# Designing a helical minibinder against a Pseudomonadota NADH dehydrogenase

The target's only cysteine sat on a strand within the binding site, among leucines and a tyrosine and beside a loop bearing an aspartate. The target was an NADH dehydrogenase from Pseudomonadota, possibly a single domain of it, and the binder was a 68-residue helical miniprotein. All structures and effects on binding described here were computed, not measured.

Target sequence: MALAYGSESEFEAYLRALINEQITKVAPSTYALKNKKAVDILICKDTPIPALFFIEVKYHQTKHGRLAFGSGKGSGFQPEIISAMPRYFESNLRWVLASEEYEPGKVLFLSSEVIRKYLAGGKVAEKFNNFQKRIFWEERWLDEADLVEQLRHWLGVNAAQSVIPRDLSQQAALSGEFTP

Starting binder: SPEEERRELLEIIAEFDPEAARNALILLAILQEFAQYFGGDDDILEDGYDTFREYLEPVAERLRRERQ

Computed backbone of the complex, before any changes:
């Protein structure tokens, strides 16, 4: 399959379809859904352990020359939000990056730990809402087959290893409203 | 209202599969914690709840069909 993208929105749609075609068909209790405000894709999985997974999508267009994050009036992933990420979201959030220029037809699939290396946690990042472009040649690009394997591993294995806050699990049990 | 619809879907799920309803409540709690991480919760929570309804609807539909 060709990984041709015209926009970030088209890339997001491709990625949701890929997950729902390749992962959900094998694990039918897993659904990749469009989110608008906080992340781009929300993935719900209820078995064997309930977990939410989150994907932020970024698409680099050569004529714009940048890979932006956290733009606008304080919504989305600002540098402070990315730098102070809670452990659950560290495990259950991934960044999927694509570029018209660098390795067209492939993607980066990165944790927030890796992403933080490119926020230029110093002086340059304080003035820009962009990732440092060295991310494009310092990180390993995946073709579609590799991406599917990474997604399958992340969603399948990490569901059993994901840390669900104990208070949230106890809160649902203590509600009692769903006890027969 | 969206809140009433979500409650009704969860009640249908709970009647047929209480464990699935419990798991859905855990997912909603995680979603609420995620929205709080961004510091403002009304628009993010509302968007998240709308997205989560798209998860609940297929589950409730399947359970409704299986009652026959």
């Amino acid at each position: 399959m060709a990984l041709a993208y015209g926009s970030e929105s088209e890339f997001e749609a491709y990625l949701r379809a890929l997950i729902n075609e390749q992962i959900t068909k094998v694990a039918p209790s897993t659904y990749a859904l469009k989110n608008k405000k906080a992340v781009d894709i929300l993935i719900c999985k209820d078995t064997p352990i309930p977990a939410l997974f989150f994907i932020e999508v970024k698409y680099h267009q050569t004529k714009h020359g940048r890979l932006a994050f956290g733009s606008g009036k304080g919504s989305g992933f600002q540098p402070e939000i990315i730098s102070a990420m809670p452990r659950y979201f560290e495990s259950n959030l991934r960044w999927v990056l694509a570029s018209e220029e660098y390795e067209p037809g492939k993607v980066l699939f990165l944790s927030s730990e890796v992403i933080r290396k490119y926020l230029a946690g110093g002086k340059v990042a304080e003035k820009f809402n962009n990732f440092q472009k060295r991310i494009f040649w310092e990180e390993r690009w995946l073709d579609e087959a590799d991406l599917v394997e990474q997604l399958r591993h992340w969603l399948g294995v990490n569901a059993a290893q994901s840390v669900i806050p104990r208070d949230l699990s106890q809160q649902a049990a203590l509600s009692g409203e769903f006890t027969p | 209202s969206p809140e009433e619809e979500r409650r009704e879907l969860l009640e249908i799920i709970a009647e047929f599969d209480p464990e699935a309803a419990r798991n859905a409540l855990i997912l909603l709690a995680i979603l609420q914690e995620f929205a709080q991480y961004f510091g403002g919760d009304d628009d993010i929570l509302e968007d998240g709840y709308d997205t989560f309804r798209e998860y609940l609807e297929p589950v409730a539909e399947r359970l409704r069909r299986e009652r026959q």

In the starting model, binder helix 2 ran from target Pro50 and Leu52 to an aromatic patch around target Phe77 and Phe89. Helix 3 lay along target Tyr31, Leu33, Cys44 and the Asn35–Lys37 loop. Each step applied one or two replacements to the best design so far and was compared with it.

## Step 1: p.Leu25Met + p.Leu27Val

The modeled complex suggested that p.Leu25Met + p.Leu27Val greatly loosened binding. In helix 2, binder Leu25 had touched target Glu177 and Phe178, while Leu27 had covered target Pro50, Ala51 and Leu52. The variant could not be placed reliably on the target. Shorter, β-branched valine may have filled the space poorly, but neither replacement was tested alone. The starting design was kept.

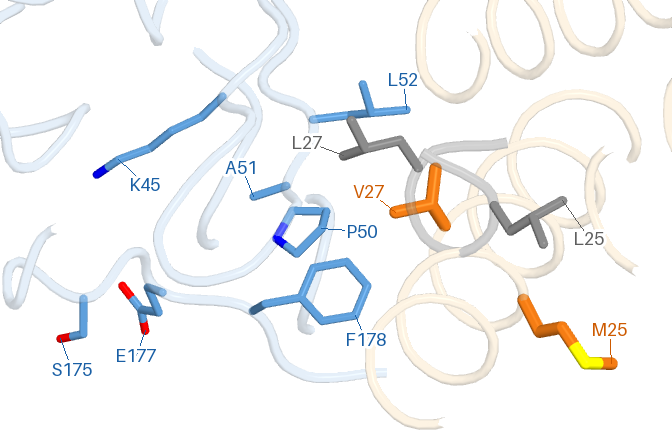
The p.Leu25Met + p.Leu27Val replacements near target Pro50, Leu52 and Phe178, with old side chains gray, new ones orange and target residues blue. Here and below, any dashes link polar atoms that lie close in one sampled model; only those that persist from model to model count as bonds in the text.

## Step 2: p.Asn23Arg

Benchmarked against the starting design, p.Asn23Arg ranked higher for predicted binding. Binder Asn23, in helix 2, had hydrogen-bonded to the backbone of target Asp46 and rested against Pro50. Arginine formed a salt bridge with Asp46 and lay along target Thr47 and Pro50. Its length and positive charge probably both suited this acidic loop, and it was carried forward.

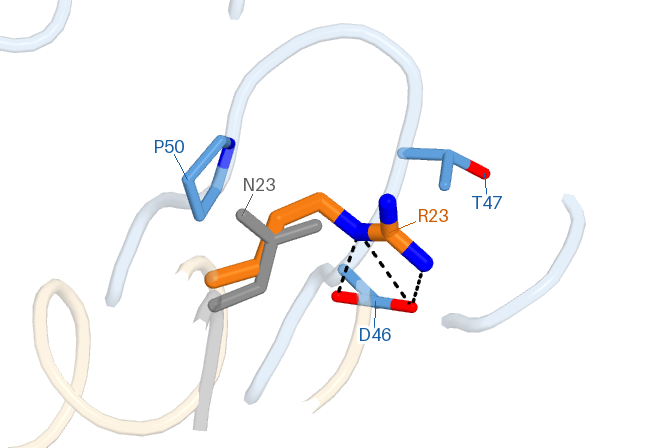
The p.Asn23Arg replacement beside target Asp46, Thr47 and Pro50.

## Step 3: p.Asp47Ala

Introducing p.Asp47Ala brought an improvement in predicted binding. Binder Asp47, in helix 3, had hydrogen-bonded to target Asn35 and the backbone of Lys36 and Lys37. Alanine kept only a contact with Lys37, while binder Ala29 gained one with target Leu168. Those hydrogen bonds may not have repaid the cost of stripping water from a carboxylate, and alanine also favors helices. The replacement was kept.

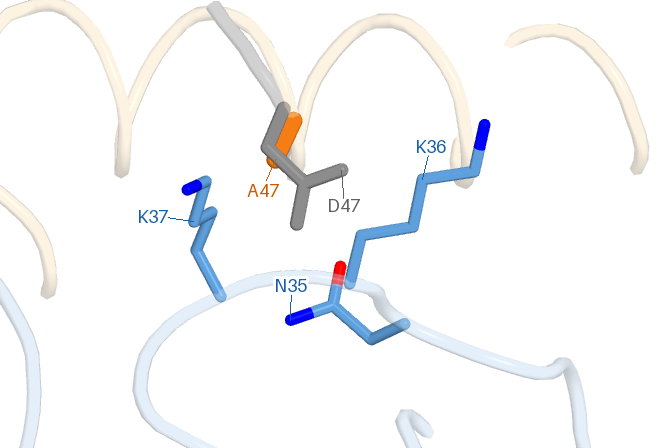
The p.Asp47Ala replacement beside target Asn35, Lys36 and Lys37.

## Step 4: p.Arg23Gln + p.Phe38Lys

When p.Arg23Gln + p.Phe38Lys was introduced, the predicted complex was much weaker. Binder Gln23 retained target Pro50 but not the salt bridge to Asp46. Binder Phe38, in helix 2, had nestled among target Ala38, Gly76, Phe77 and Ile81; lysine touched Phe77 and hydrogen-bonded to the Ala38 backbone. Helix 2 also lost contacts with target Ile164 and Leu168. Either replacement could have been responsible, and both were dropped.

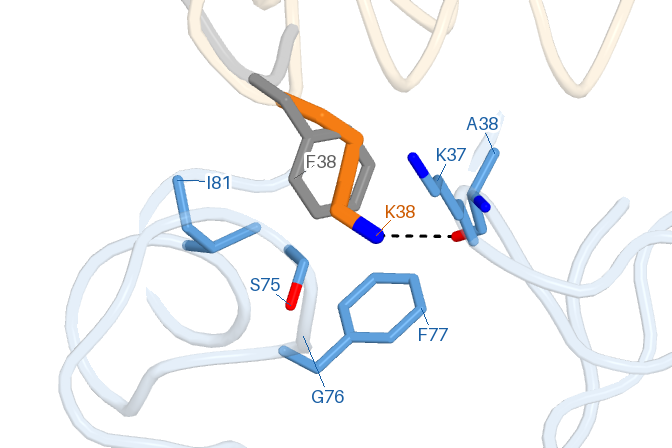
The p.Phe38Lys replacement near target Ala38, Gly76, Phe77 and Ile81.

## Step 5: p.Ile30Phe + p.Tyr55Phe

The calculations indicated that p.Ile30Phe + p.Tyr55Phe strongly disfavored complex formation. At binder position 30, in helix 2, phenylalanine kept target Leu52 and Tyr88 but traded Ile164 for Ala51. Binder Phe55, in helix 3, added target Tyr31 and Asp46 to its Cys44 contact, while contacts elsewhere with target Ile164, Leu168 and Phe178 disappeared. Crowding at 30 or the missing hydroxyl at 55 might have been the cause. Neither was kept.

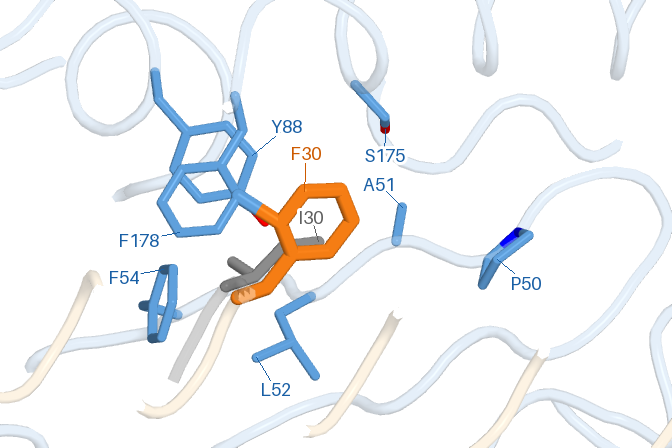
The p.Ile30Phe replacement near target Ala51, Leu52 and Tyr88.

## Step 6: p.Ala29Pro

The modeling suggested that p.Ala29Pro sharply loosened binding. Binder Ala29 had touched target Leu168, and with proline no dependable binding arrangement emerged. Proline lacks the amide hydrogen needed within a helix, so it probably distorted the middle of helix 2, which carried much of the interface. Alanine stayed.

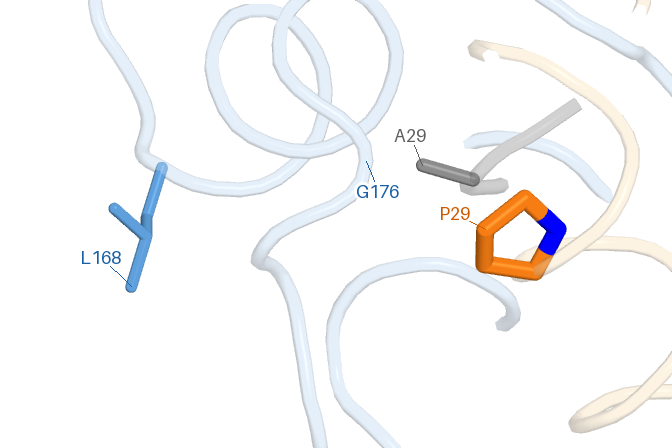
The p.Ala29Pro replacement near target Leu168 and Gly176.

## Step 7: p.Ala20Lys + p.Pro58Leu

Against the best design so far, p.Ala20Lys + p.Pro58Leu ranked higher for predicted binding. Neither old residue had a persistent target contact in that design. Binder Lys20, in helix 2, hydrogen-bonded to target Ser29 and formed a salt bridge with Asp46, while Leu58, in helix 3, settled against target Tyr31. The gain came despite lost contacts with target Ile164, Leu168 and Phe178. This step could not apportion credit, and both replacements were carried forward.

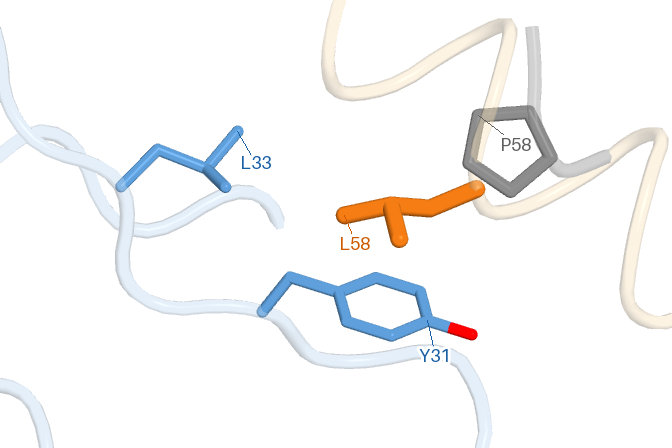
The p.Pro58Leu replacement near target Tyr31 and Leu33.

## Step 8: p.Lys20Gln

Introducing p.Lys20Gln gave no real shift in predicted binding. At binder position 20, glutamine exchanged lysine's links to target Ser29 and Asp46 for a hydrogen bond to Asp46. A positive charge here therefore seemed dispensable, perhaps because binder Arg23 already paired with that aspartate. Lysine was retained.

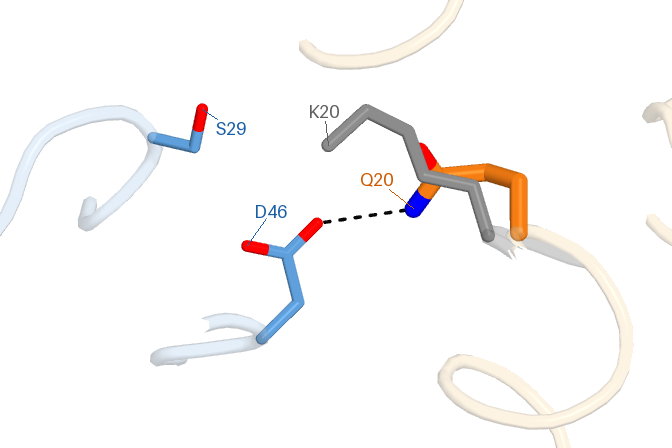
The p.Lys20Gln replacement beside target Ser29 and Asp46.

## Step 9: p.Arg62Tyr

With p.Arg62Tyr, the predicted complex was about as tight as before. Binder Arg62, late in helix 3, had hydrogen-bonded to the backbone of target Pro28, whereas tyrosine only grazed Pro28 and Tyr31. That bond at the edge of the site apparently contributed little. Arginine stayed.

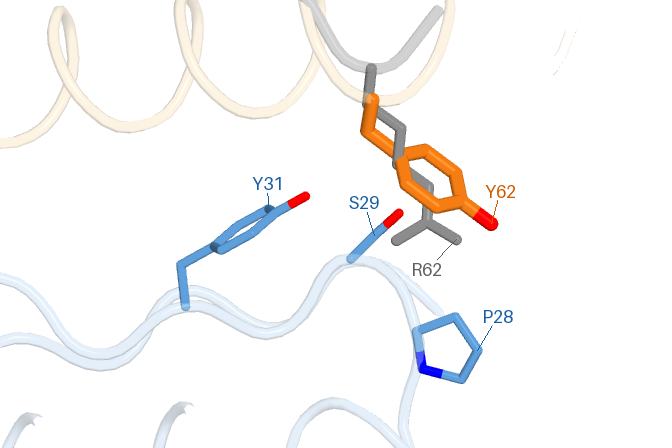
The p.Arg62Tyr replacement near target Pro28, Ser29 and Tyr31.

## Step 10: p.Phe34Leu + p.Phe38Leu

The calculations indicated that p.Phe34Leu + p.Phe38Leu disfavored complex formation. Binder Phe34, in helix 2, had reached target Ala38, Val39, Phe54 and Phe89; leucine lost Ala38 and Val39 and picked up Tyr88. Binder Leu38 touched only target Phe77 and Phe89. The binder shifted, and its Tyr37 lost target Met85. Two smaller side chains together probably underfilled the aromatic patch, and the pair was dropped.

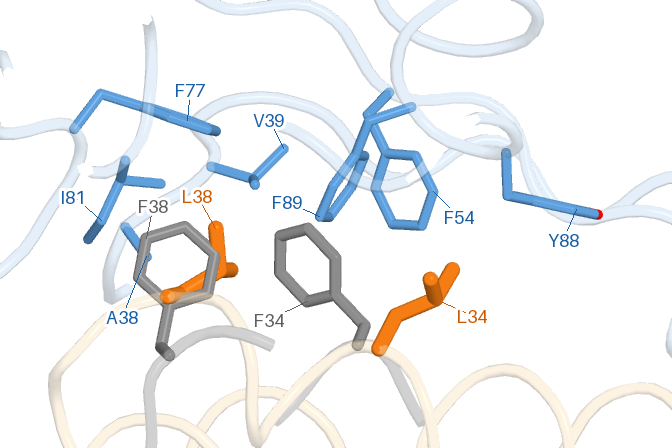
The p.Phe34Leu + p.Phe38Leu replacements near target Phe54, Phe77 and Phe89, with the old binder laid onto the new pose.

## Step 11: p.Arg23Asn + p.Thr51Leu

The modeled complex suggested that p.Arg23Asn + p.Thr51Leu loosened binding considerably. Binder Asn23 gave up the salt bridge to target Asp46 for a backbone hydrogen bond, undoing step 2. Binder Thr51, in helix 3, had combined contacts to target Leu33 and Leu42 with hydrogen bonds to Asn35 and the Lys34 backbone. Leucine kept the nonpolar contacts but had no hydroxyl for those bonds. Both losses may have counted, and neither replacement was kept.

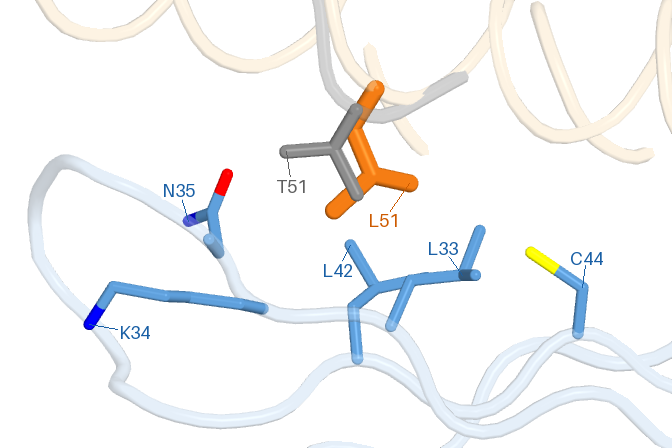
The p.Thr51Leu replacement near target Leu33, Lys34, Asn35 and Leu42.

## Step 12: p.Tyr55Asn

Benchmarked against the best design so far, p.Tyr55Asn ranked far lower for predicted binding. Binder Tyr55 had lain against target Tyr31 and Cys44. Asparagine offered only a hydrogen bond to Tyr31, and binder Leu58 lost its contact with that ring. Although binder Phe52 now reached Cys44, a small polar residue seemed a poor substitute for an aromatic covering these strands. Tyrosine stayed.

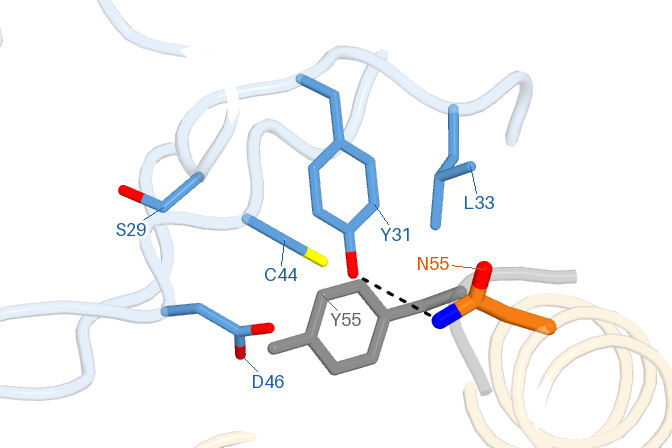
The p.Tyr55Asn replacement near target Tyr31, Leu33 and Cys44.

## Step 13: p.Phe38Val

Introducing p.Phe38Val left predicted binding essentially unchanged. Binder Val38 kept only target Phe77, but binder Phe34 also reached that residue, and binder Asp43 formed a salt bridge with target Lys37. These may have compensated. A ring at 38 thus seemed optional, which pointed suspicion in step 10 toward position 34 or the combination. Phe38 was retained.

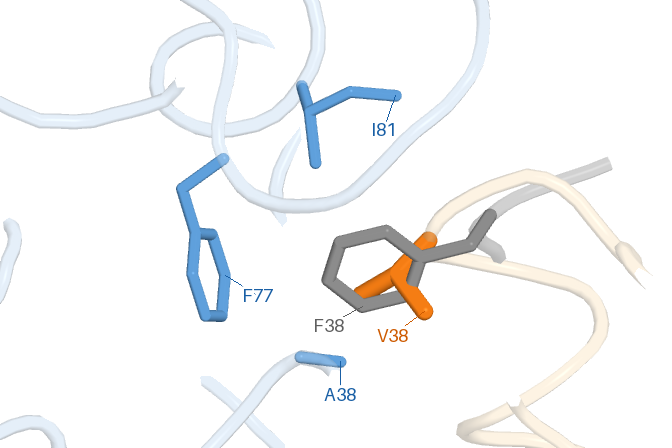
The p.Phe38Val replacement near target Ala38, Phe77 and Ile81, with the old binder laid onto the new pose.

## Step 14: p.Ile30Val + p.Glu33Met

When p.Ile30Val + p.Glu33Met was introduced, the predicted complex was scarcely different. Binder Val30 kept target Leu52 and Tyr88 and added Phe54. In the same helix, Glu33 had only brushed target Phe89, whereas methionine reached Tyr88, Phe89, Leu168 and Phe178. The contacts did not explain why this wider nonpolar coverage brought no gain. The pair was not adopted.

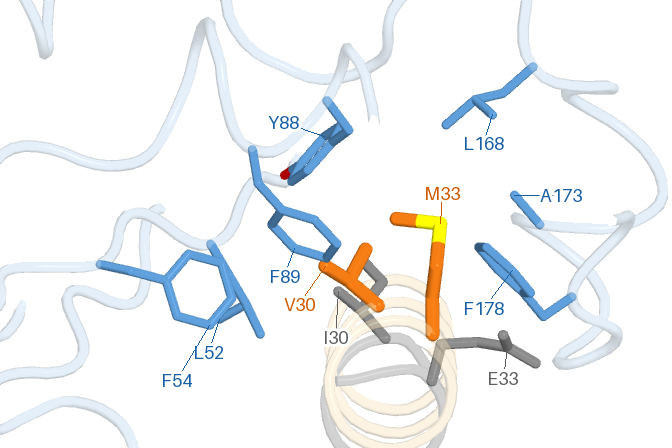
The p.Ile30Val + p.Glu33Met replacements near target Leu52, Tyr88, Phe89 and Leu168.

## Step 15: p.Ile26Ala + p.Phe38Arg

The calculations indicated that p.Ile26Ala + p.Phe38Arg was roughly neutral toward complex formation. Binder Ala26, in helix 2, still touched target Pro50. Binder Arg38 lay against target Phe77 and Ile81 and hydrogen-bonded to the backbone of Ala38, Ser75 and Gly76, so this loop could apparently accommodate a charged group. Binder Arg23 lost its salt bridge to target Asp46 with no net penalty. Neither replacement was kept.

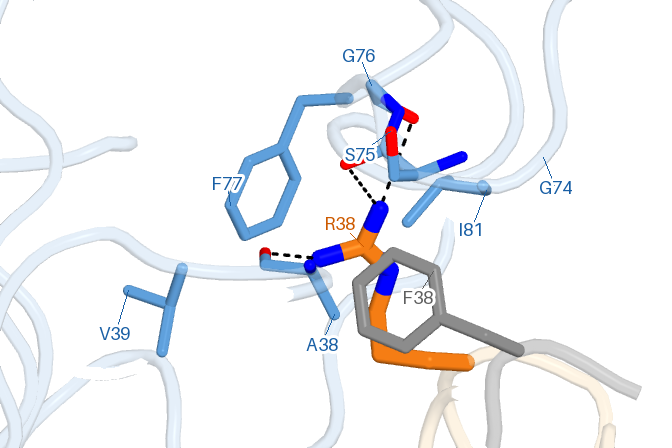
The p.Phe38Arg replacement near target Ala38, Ser75, Gly76 and Phe77.

## Step 16: p.Leu58Pro

The modeled complex suggested that p.Leu58Pro greatly loosened binding. Restoring proline at binder position 58 removed the contact with target Tyr31 and may have disturbed helix 3. Because Lys20 remained, this reversal isolated the leucine and, with step 8, pointed to it as the main source of the gain in step 7. Leucine stayed.

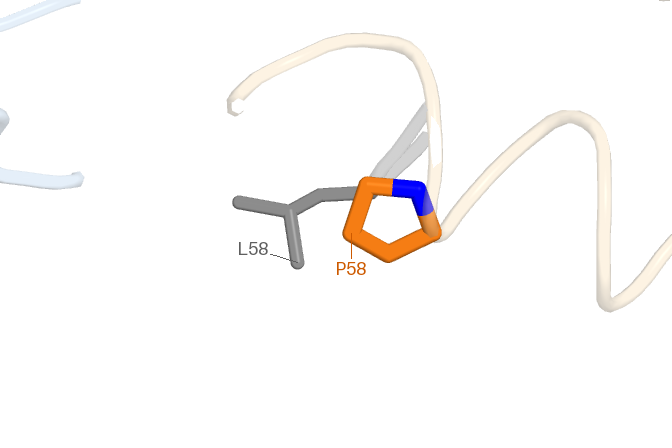
The p.Leu58Pro replacement, with the old binder laid onto the new pose and no target residue close enough to draw.

## Step 17: p.Asp43Ser + p.Glu54Arg

Against the best design so far, p.Asp43Ser + p.Glu54Arg ranked about equally for predicted binding. Both binder positions lay in helix 3. Residue 43 only skimmed target Lys37 before and after, and residue 54 exchanged a faint contact with target Lys34 for one with Leu33. Their charges probably mattered little at such marginal positions, and the pair was not adopted.

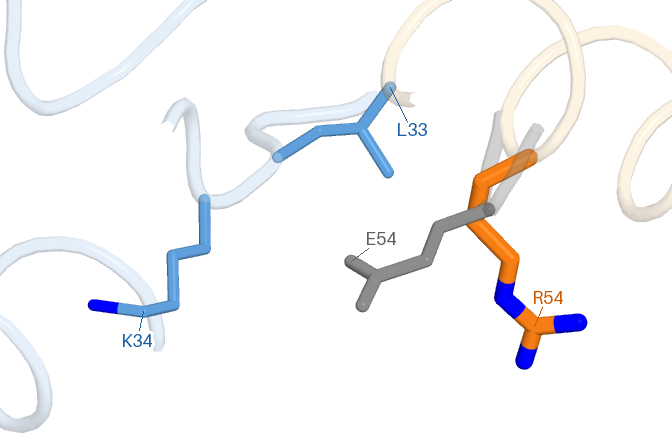
The p.Glu54Arg replacement near target Leu33 and Lys34.

## The resulting design

The best design overall came from step 7 and carried p.Ala20Lys + p.Asn23Arg + p.Asp47Ala + p.Pro58Leu. Its predicted binding was far better than that of the starting design, and its interface was modeled with confidence.

Final binder: SPEEERRELLEIIAEFDPEKARRALILLAILQEFAQYFGGDDDILEAGYDTFREYLELVAERLRRERQ

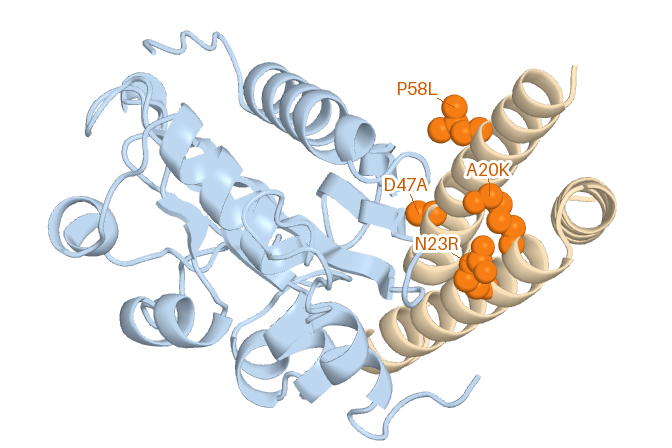
The whole final complex, with the target pale blue, the binder pale orange and side chains that differ from the start as orange spheres.

## What this target wants from a binder

The predictions favored a nonpolar face on binder helix 2. Leu27, Ile30 and Leu31 gathered around target Leu52, Phe34 met target Phe54 and Phe89, and Tyr37 lay across target Ile81, Met85 and Pro86. Binder Leu31 and Tyr37 were never varied, and positions 27, 30 and 34 changed only in pairs, so their individual requirements remained uncertain. Near target Asp46, arginine was preferred to asparagine at binder position 23.

On helix 3, the predictions favored tyrosine at 55 and leucine at 58 over the target's Tyr31 and Cys44 surface, and alanine over aspartate at 47. Binder Thr51 suited its mixed polar and nonpolar surroundings, though it was never tested alone. Binder positions 20, 38 and 62 tolerated single replacements, and 26, 33, 43 and 54 tolerated change within pairs.

The predictions argued against proline at binder positions 29 or 58, a small polar residue at 55, and shrinking 34 and 38 together. Extra hydrogen bonds or wider contact did not by themselves promise better predicted binding.